User: The target is a bacterial HIT family protein: MNCIFCNIDEKRIIAENDGAFAFYDGFPVSQGHILVIPKKHFSNYFEADQQTKDELWKLIDECKEIVDKKLNPDGYNIGINCGEAAGQTVMHLHIHLIPRYKGDIENPRGGVRGVIPDKRIY

The starting nanobody, numbered sequentially along its chain, is: EVQLVESGGGLVQPGGSLRLSCTASGMTFIGYPTGWYRQAPGNQRELAATISIIGRTKYADSVKGRFTISRDKNTVYLQMNSLKPEDTAVYYCHLEEFLNLFTSIDYWGQGTQVTVSS

A model of the two together, with the target as the first chain:
């Protein structure tokens, strides 16, 4: 038991390179919300070697192109939860690529500052 | 509106070949898992062949080595060689649209009859 990201059904993979693969989030916050993960199992972005980081970000760029063509979003948030204190619940590194659309929330000011909800808007 | 339309079915003798085609409107096959399922009289619909978003193919054991799935933007194909009477079924084109990691919408064609008989 049991890293659910180590056992992703191959049919669910939407993009892949040597070090990473991508699939849609199980609990998306927006249409087209993608997770990009390393093939190797480790939990923390800061543990990744440089080659793995390079493969992850190359795949993020590829996924952005896929989502642009399919859904034409108005913007993106990219984020990583590193550690339980930051809300990480699956201990296999995953990068969130979250497409954003005009009007998807009333006031999007602050963006990723929303990880502390009372501090998002300034 | 998504529509999938199969063609290429028919009557063929054992050992023969058929090539099924499925055309899509309202959606492309690129970027979605697609495949062929079949249903013989009195049986449940079963997988024959699939091709994933990234191009990996999967076949039922009963058709491996005899059937080949392929696709382009608007068409998915099933090349069926060395046909056997057991392959007699209605063949359905399938496309799956993921809503998230766990859930999806299934789109089905109307089916095309394949009959293998001497």
């Amino acid at each position: 038991m049991n890293c659910i990201f180590c056992n992703i059904d191959e049919k669910r993979i939407i993009a892949e390179n040597d070090g990473a693969f991508a699939f849609y989030d199980g609990f998306p916050v927006s249409q087209g919300h993608i997770l990009v993960i390393p093939k190797k199992h480790f939990s923390n972005y800061f543990e990744a070697d440089q080659q793995t980081k390079d493969e992850l970000w190359k795949l993020i760029d590829e996924c952005k192109e896929i989502v642009d063509k399919k859904l034409n979003p108005d913007g993106y948030n990219i984020g990583i939860n590193c550690g339980e204190a930051a809300g990480q619940t699956v201990m296999h590194l995953h990068i969130h690529l979250i497409p954003r659309y005009k009007g998807d929330i009333e006031n999007p000011r602050g963006g990723v500052r929303g990880v502390i909800p009372d501090k998002r808007i300034y | 509106e998504v529509q999938l339309v199969e063609s290429g079915g028919g009557l063929v003798q054992p050992g023969g070949s058929l090539r099924l085609s499925c055309t899509a409107s309202g959606m492309t096959f690129i970027g979605y898992p697609t495949g062929w399922y079949r249903q013989a009289p009195g049986n449940q619909r079963e997988l024959a062949a699939t091709i994933s978003i990234i191009g990996r193919t999967k076949y039922a054991d009963s058709v491996k080595g005899r059937f080949t799935i392929s696709r382009d933007k608007n068409t998915v194909y099933l090349q069926m060689n060395s046909l056997k009477p057991e392959d007699t079924a209605v063949y359905y084109c399938h496309l799956e649209e993921f809503l998230n990691l766990f859930t999806s919408i299934d789109y089905w064609g109307q089916g095309t009859q394949v009959t293998v008989s001497s």

Expert: All structures and binding effects here are a model's predictions, with no experiment behind them.

User: What happens with glutamate 96 to glutamine and leucine 101 to asparagine?

Expert: Computed binding goes down sharply. In the nanobody's CDR3, Glu96 forms salt bridges with target Lys11 and Arg12, while Leu101 rests against target Ile8, Arg12 and Phe23. The mutant cannot be placed reliably, perhaps because it gives up both a charge and a hydrophobic anchor.

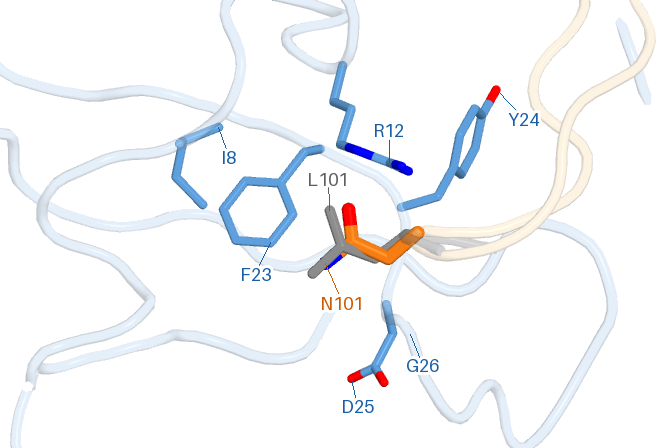
Leucine 101 to asparagine near target Ile8, Arg12 and Phe23, with the old side chain gray, the new one orange and target residues blue. These views use one predicted model apiece and draw its polar contacts as dashes; the text follows the consensus of the predictions, so the two can differ.

User: And phenylalanine 98 to tyrosine with asparagine 100 to lysine?

Expert: This pair is expected to hurt badly. CDR3's Phe98 lies against target Lys11, Arg12 and Tyr24, and Asn100 makes a backbone hydrogen bond with that arginine. No dependable pose emerges, though an added positive charge may suit this basic patch poorly.

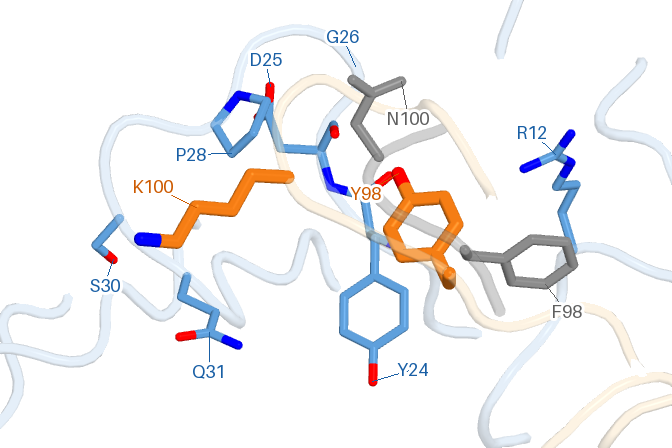
Phenylalanine 98 to tyrosine and asparagine 100 to lysine, overlaid on the earlier pose near target Arg12, Tyr24 and Pro28.

User: What about glycine 31 to aspartate, tyrosine 32 to asparagine, isoleucine 54 to valine and phenylalanine 102 to tyrosine?

Expert: These are predicted to improve binding, and the mutant becomes the working design. In CDR1, Asp31 makes no lasting contact and Asn32 only grazes target Lys70. CDR2's Val54 still covers target Ile13 to Ala15, and Tyr102 stays on target Gly26. Nanobody Ser104 gains a hydrogen bond to target Arg12, which may contribute, but no single mutation can be credited.

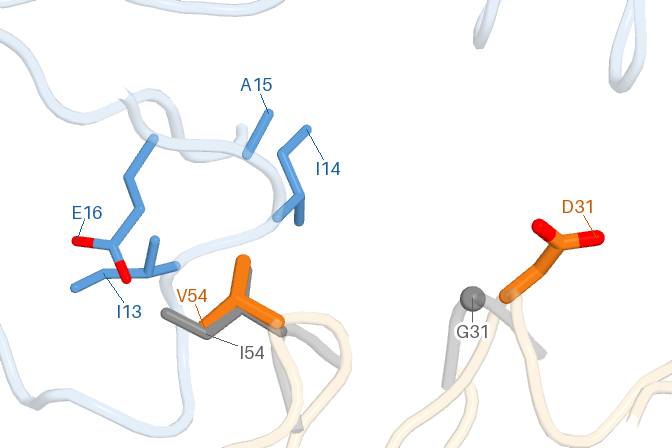
Isoleucine 54 to valine and glycine 31 to aspartate, with target Ile13 through Glu16.

User: Serine 52 to glycine, leucine 101 to glycine, tyrosine 102 to arginine and serine 104 to aspartate?

Expert: They are expected to reduce affinity greatly, and the binding position becomes uncertain. Glycine removes the nanobody side chain lying against target Ile8 and Phe23 and probably loosens CDR3. Aspartate also cannot donate a side-chain hydrogen bond as Ser104 can.

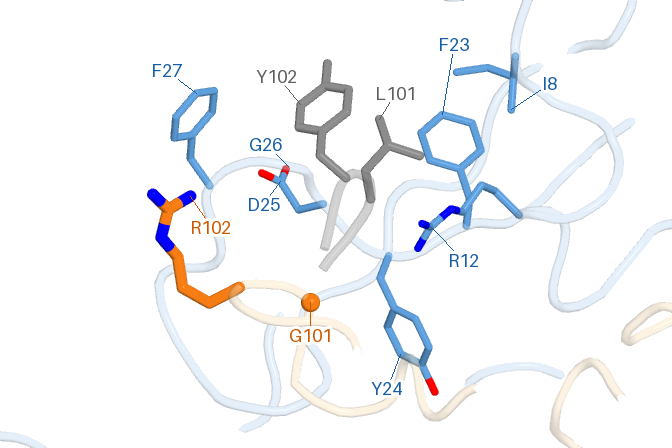
Leucine 101 to glycine and tyrosine 102 to arginine, overlaid on the earlier pose near target Ile8, Phe23 and Gly26.

User: How about proline 33 to leucine, isoleucine 53 to valine, leucine 99 to alanine and tyrosine 102 to valine?

Expert: Predicted binding is severely impaired, with no trustworthy pose. Nanobody Ile53 and Tyr102 sit against target Ile14 and Gly26 respectively, where valines may fall short. Pro33 and Leu99 hardly reach the target but could help shape their loops.

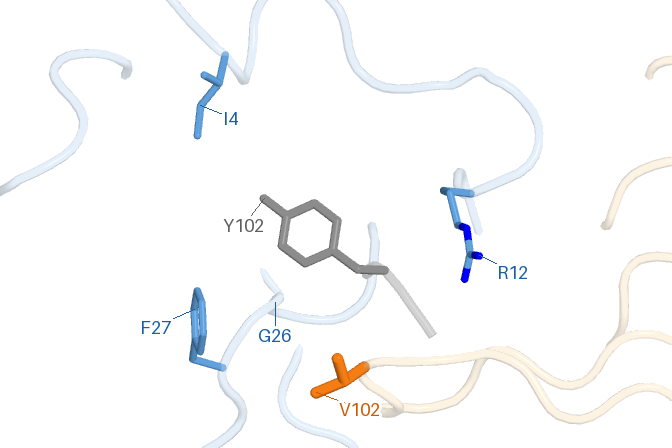
Tyrosine 102 to valine, overlaid on the earlier pose near target Gly26 and Phe27.

User: What do phenylalanine 98 to leucine and aspartate 106 to histidine do?

Expert: Computed binding goes up, so both join the working design. Leu98 keeps target Arg12 and Tyr24 but releases Lys11 and Ile14, while His106 has no steady contact. Nanobody Pro33 and Glu96 now press against target Lys11, and Leu101 adds a backbone hydrogen bond with target Tyr24. The smaller leucine may let the loop settle better, though histidine could contribute indirectly.

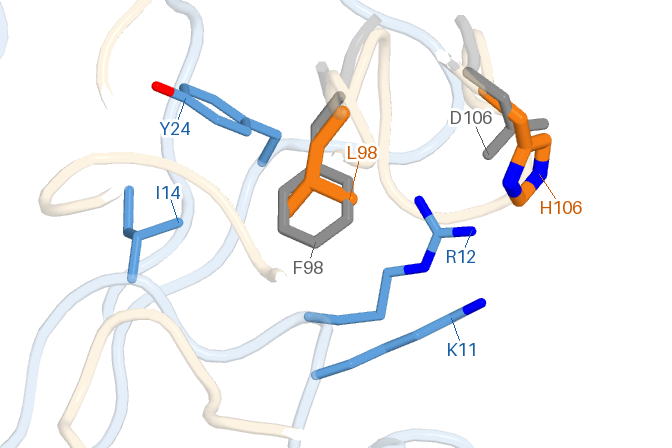
Phenylalanine 98 to leucine and aspartate 106 to histidine, with target Lys11, Arg12, Ile14 and Tyr24.

User: And isoleucine 30 to threonine, serine 52 to threonine, threonine 57 to leucine and asparagine 100 to threonine?

Expert: Together they are expected to enhance affinity, and all four are carried forward. CDR2's Thr52, with its extra methyl, leans on target Lys11, which serine only brushed. Thr100 preserves the backbone bond to target Arg12 and touches Gly26 as well as Pro28. Nanobody positions 30 and 57 make no persistent contact, so snugger packing is a plausible explanation.

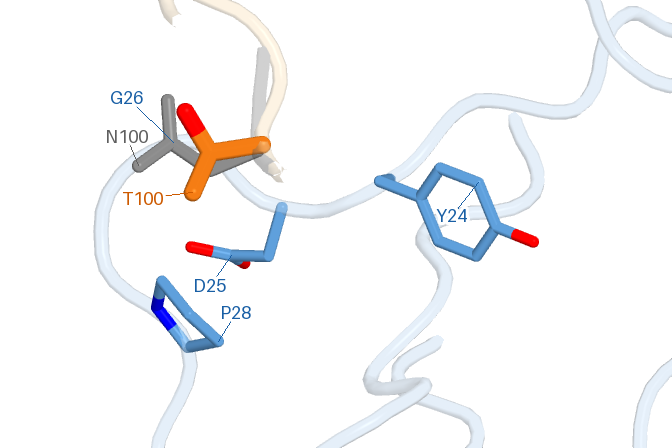
Asparagine 100 to threonine beside target Gly26 and Pro28.

User: Isoleucine 53 to phenylalanine with arginine 56 to histidine?

Expert: That is expected to hurt. In CDR2, Phe53 reaches target Ile66 as well as Ile14, but His56 trades arginine's salt bridges with target Glu10 and Glu16 for a hydrogen bond to Glu10. The shorter, mostly neutral histidine probably serves this acidic pair less well.

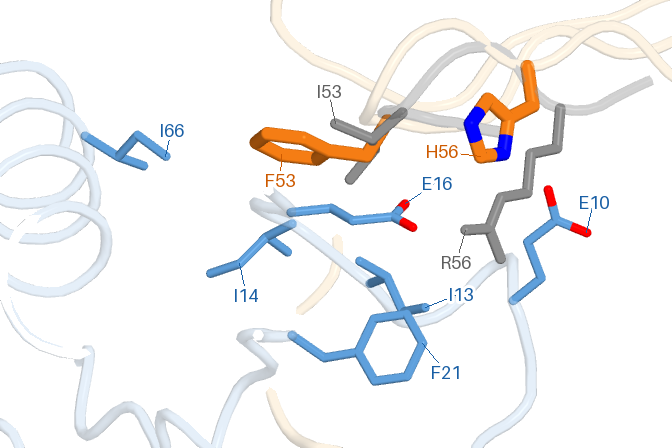
Arginine 56 to histidine and isoleucine 53 to phenylalanine near target Glu10, Ile14, Glu16 and Ile66.

User: What about isoleucine 53 to phenylalanine, arginine 56 to serine, glutamate 96 to tyrosine and leucine 101 to aspartate?

Expert: Computed binding drops steeply, and no clear pose remains. The nanobody loses both side chains that form its salt bridges, and Asp101 would bring a charge to the greasy surface of target Ile8 and Phe23.

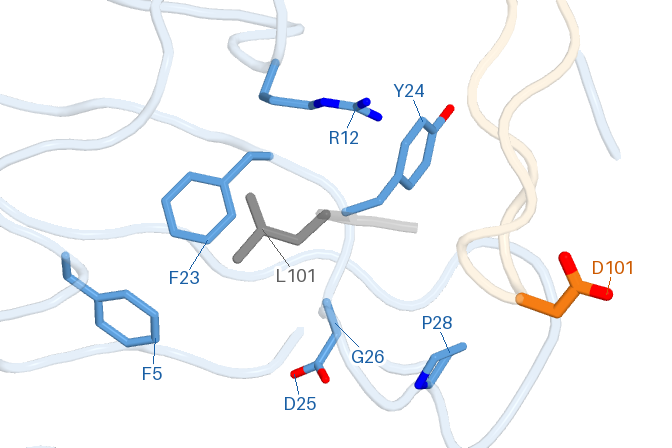
Leucine 101 to aspartate, overlaid on the earlier pose near target Arg12, Phe23 and Asp25.

User: Valine 54 to arginine, arginine 56 to histidine, glutamate 96 to tyrosine and threonine 100 to tyrosine?

Expert: A large reduction in affinity is expected, and the mutant's placement is unreliable. Nanobody Arg56 and Glu96 are again gone. Bulky residues also replace Val54, against target Ile13 and Ala15, and Thr100, against target Gly26 and Pro28, possibly crowding both sites.

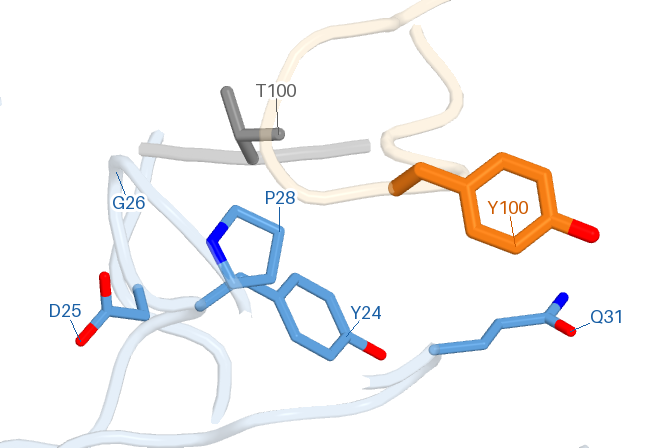
Threonine 100 to tyrosine, overlaid on the earlier pose near target Gly26 and Pro28.

User: How do proline 33 to glutamate, isoleucine 53 to proline, arginine 56 to proline and leucine 98 to arginine fare?

Expert: They are predicted to impair binding greatly, leaving no credible pose. Two prolines could distort CDR2, besides removing its salt bridges to target Glu10 and Glu16. Nanobody Arg98 would put a positive charge where leucine touches target Arg12.

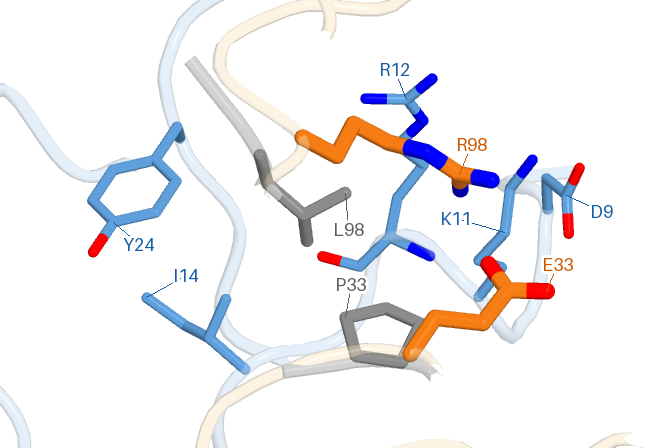
Leucine 98 to arginine and proline 33 to glutamate, overlaid on the earlier pose near target Lys11, Arg12 and Tyr24.

User: And valine 54 to isoleucine, leucine 98 to isoleucine, leucine 101 to asparagine and threonine 103 to isoleucine?

Expert: Computed binding goes far down. Asn101 keeps its backbone bond to target Arg12 but loses leucine's packing and the backbone pairing with target Tyr24 and Asp25. Ile98 lets go of Tyr24 too, and Ile103 lacks threonine's backbone bond to Arg12. Ile54 adds contact with target Glu16, apparently too little to offset CDR3's losses.

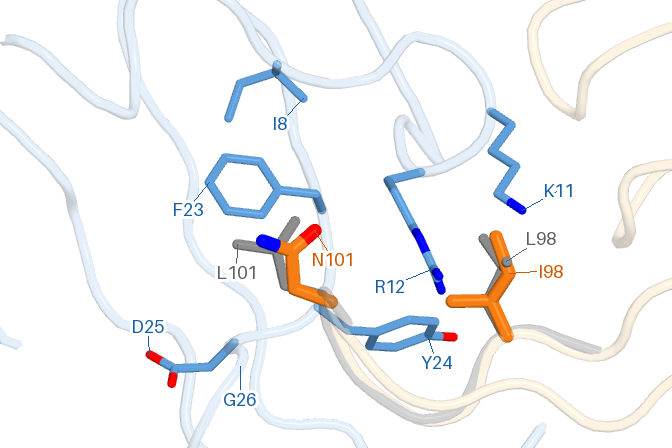
Leucine 101 to asparagine and leucine 98 to isoleucine near target Ile8, Arg12, Phe23 and Tyr24.

User: Isoleucine 53 to leucine, arginine 56 to tyrosine, leucine 101 to isoleucine and serine 104 to aspartate?

Expert: These are expected to hurt substantially, and the pose is unresolved. Tyr56 cannot form salt bridges with target Glu10 and Glu16. Ile101 stays hydrophobic but branches closer to the backbone, which may fit poorly beside target Phe23; the accompanying mutations leave that open.

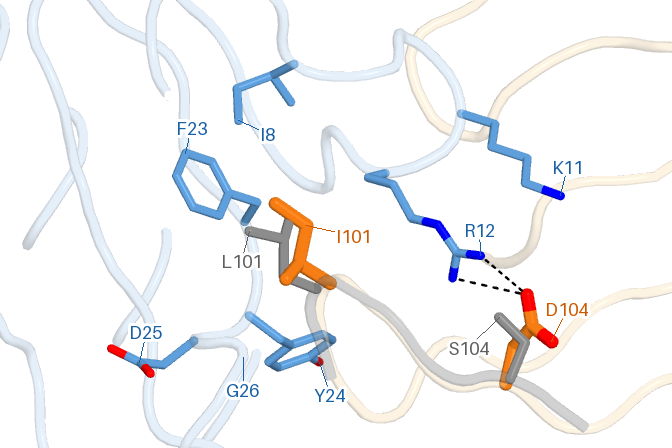
Leucine 101 to isoleucine and serine 104 to aspartate, overlaid on the earlier pose near target Ile8, Arg12 and Phe23.

User: What about aspartate 31 to glycine, leucine 98 to phenylalanine, threonine 100 to asparagine and tyrosine 102 to phenylalanine?

Expert: Restoring these starting residues is expected to reduce affinity. Phe98 regains target Lys11 and Ile14, and the other three keep the same partners or none. However, nanobody Glu96 stops packing against Lys11, and Leu101 loses its backbone bond with target Tyr24. Both contacts arrived alongside Leu98, suggesting that the larger ring disturbs its neighbors.

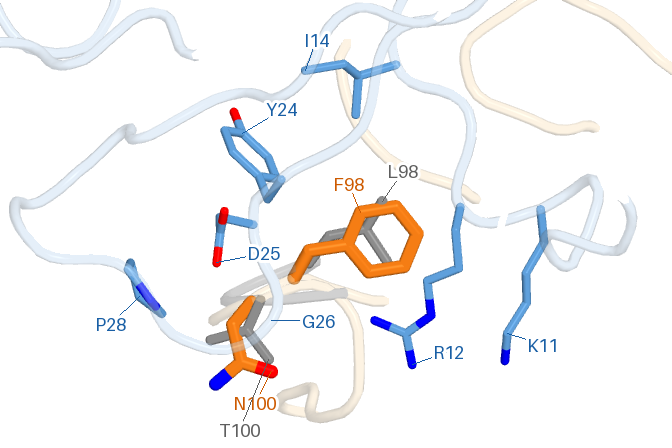
Leucine 98 to phenylalanine and threonine 100 to asparagine near target Lys11, Ile14, Tyr24 and Pro28.

User: Glutamate 96 to tryptophan with leucine 101 to phenylalanine?

Expert: Predicted binding is heavily impaired. Trp96 lies against target Lys11 and Arg12 without salt bridges. Phe101 keeps leucine's packing and adds target Gly26, but loses the backbone bond with Tyr24. Nanobody Thr100, Thr103 and Ser104 all lose their hydrogen bonds to target Arg12, so added bulk seems a poor substitute for that polar network.

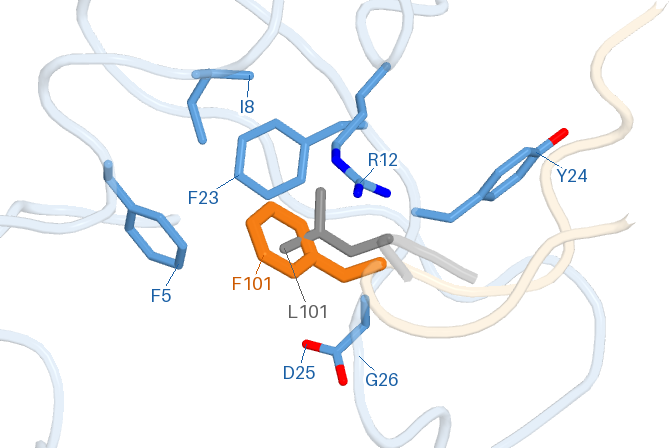
Leucine 101 to phenylalanine near target Ile8, Arg12, Phe23 and Gly26.

User: And leucine 98 to methionine, tyrosine 102 to lysine, threonine 103 to serine and serine 104 to glycine?

Expert: Computed binding falls markedly. The nanobody shifts, and although Met98 keeps leucine's partners, residues 102 to 104 lose steady contact. Tyrosine's packing on target Gly26 and Phe27 disappears, as do the Glu96 salt bridge and Thr100 backbone bond to target Arg12. A new salt bridge between nanobody Asp31 and target Lys70 apparently cannot compensate.

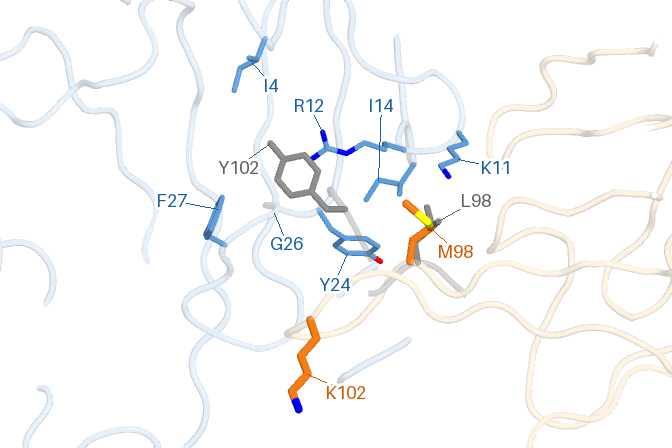
Leucine 98 to methionine and tyrosine 102 to lysine near target Arg12, Tyr24, Gly26 and Phe27.

User: How about proline 33 to glutamate, leucine 98 to aspartate, threonine 100 to leucine and tyrosine 102 to leucine?

Expert: They are expected to reduce affinity sharply, with no convincing pose. Asp98 might look like a partner for target Arg12, but it removes hydrophobic contact with that residue and Tyr24. The nanobody also loses its ring against target Gly26 and Phe27. Either loss could matter.

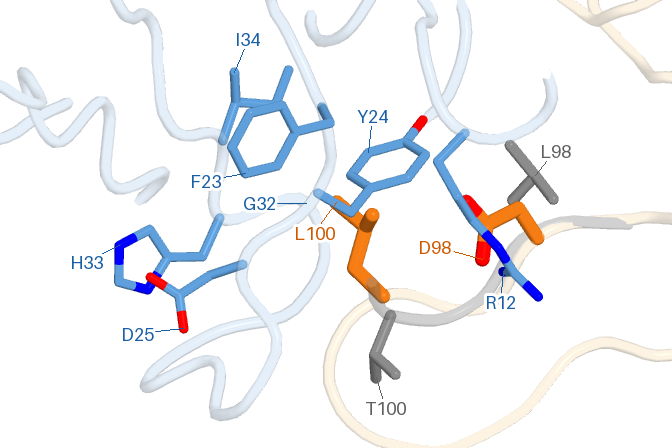
Threonine 100 to leucine and leucine 98 to aspartate, overlaid on the earlier pose near target Arg12, Tyr24 and Asp25.

User: Which design comes out best?

Expert: The working design, which combines the third, sixth and seventh mutants, has a confidently modelled interface and far better predicted binding than the start. Its sequence is: EVQLVESGGGLVQPGGSLRLSCTASGMTFTDNPTGWYRQAPGNQRELAATITIVGRLKYADSVKGRFTISRDKNTVYLQMNSLKPEDTAVYYCHLEELLTLYTSIHYWGQGTQVTVSS

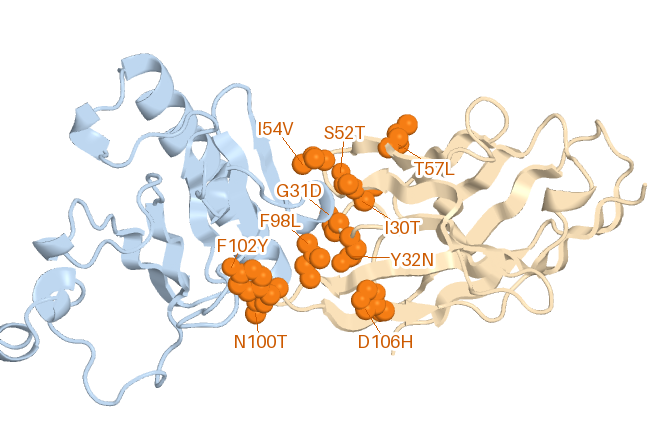
The whole final complex, with the target pale blue, the nanobody pale orange and side chains that differ from the start as orange spheres.

User: What does this target want from a binder?

Expert: The predictions favor a CDR3 built around target Arg12. Nanobody Glu96 pairs with it and with Lys11, while Ser104 and backbone bonds from residues 100, 101 and 103 hold it. They favor leucine at 101 against target Ile8 and Phe23, with its backbone paired to Tyr24 and Asp25, another leucine at 98, a compact threonine at 100, and an aromatic ring at 102 over target Gly26 and Phe27.

In CDR2, they favor Arg56 facing target Glu10 and Glu16, Thr52 against target Lys11, and modest hydrophobic residues at 53 and 54 along target Ile13 to Ala15.

Since the mutations come in groups, these preferences are inferences. The predictions argue against removing either salt-bridging residue, putting charges at 98, 101 or 102, making 101 polar, or adding bulk at the cost of the hydrogen bonds around target Arg12.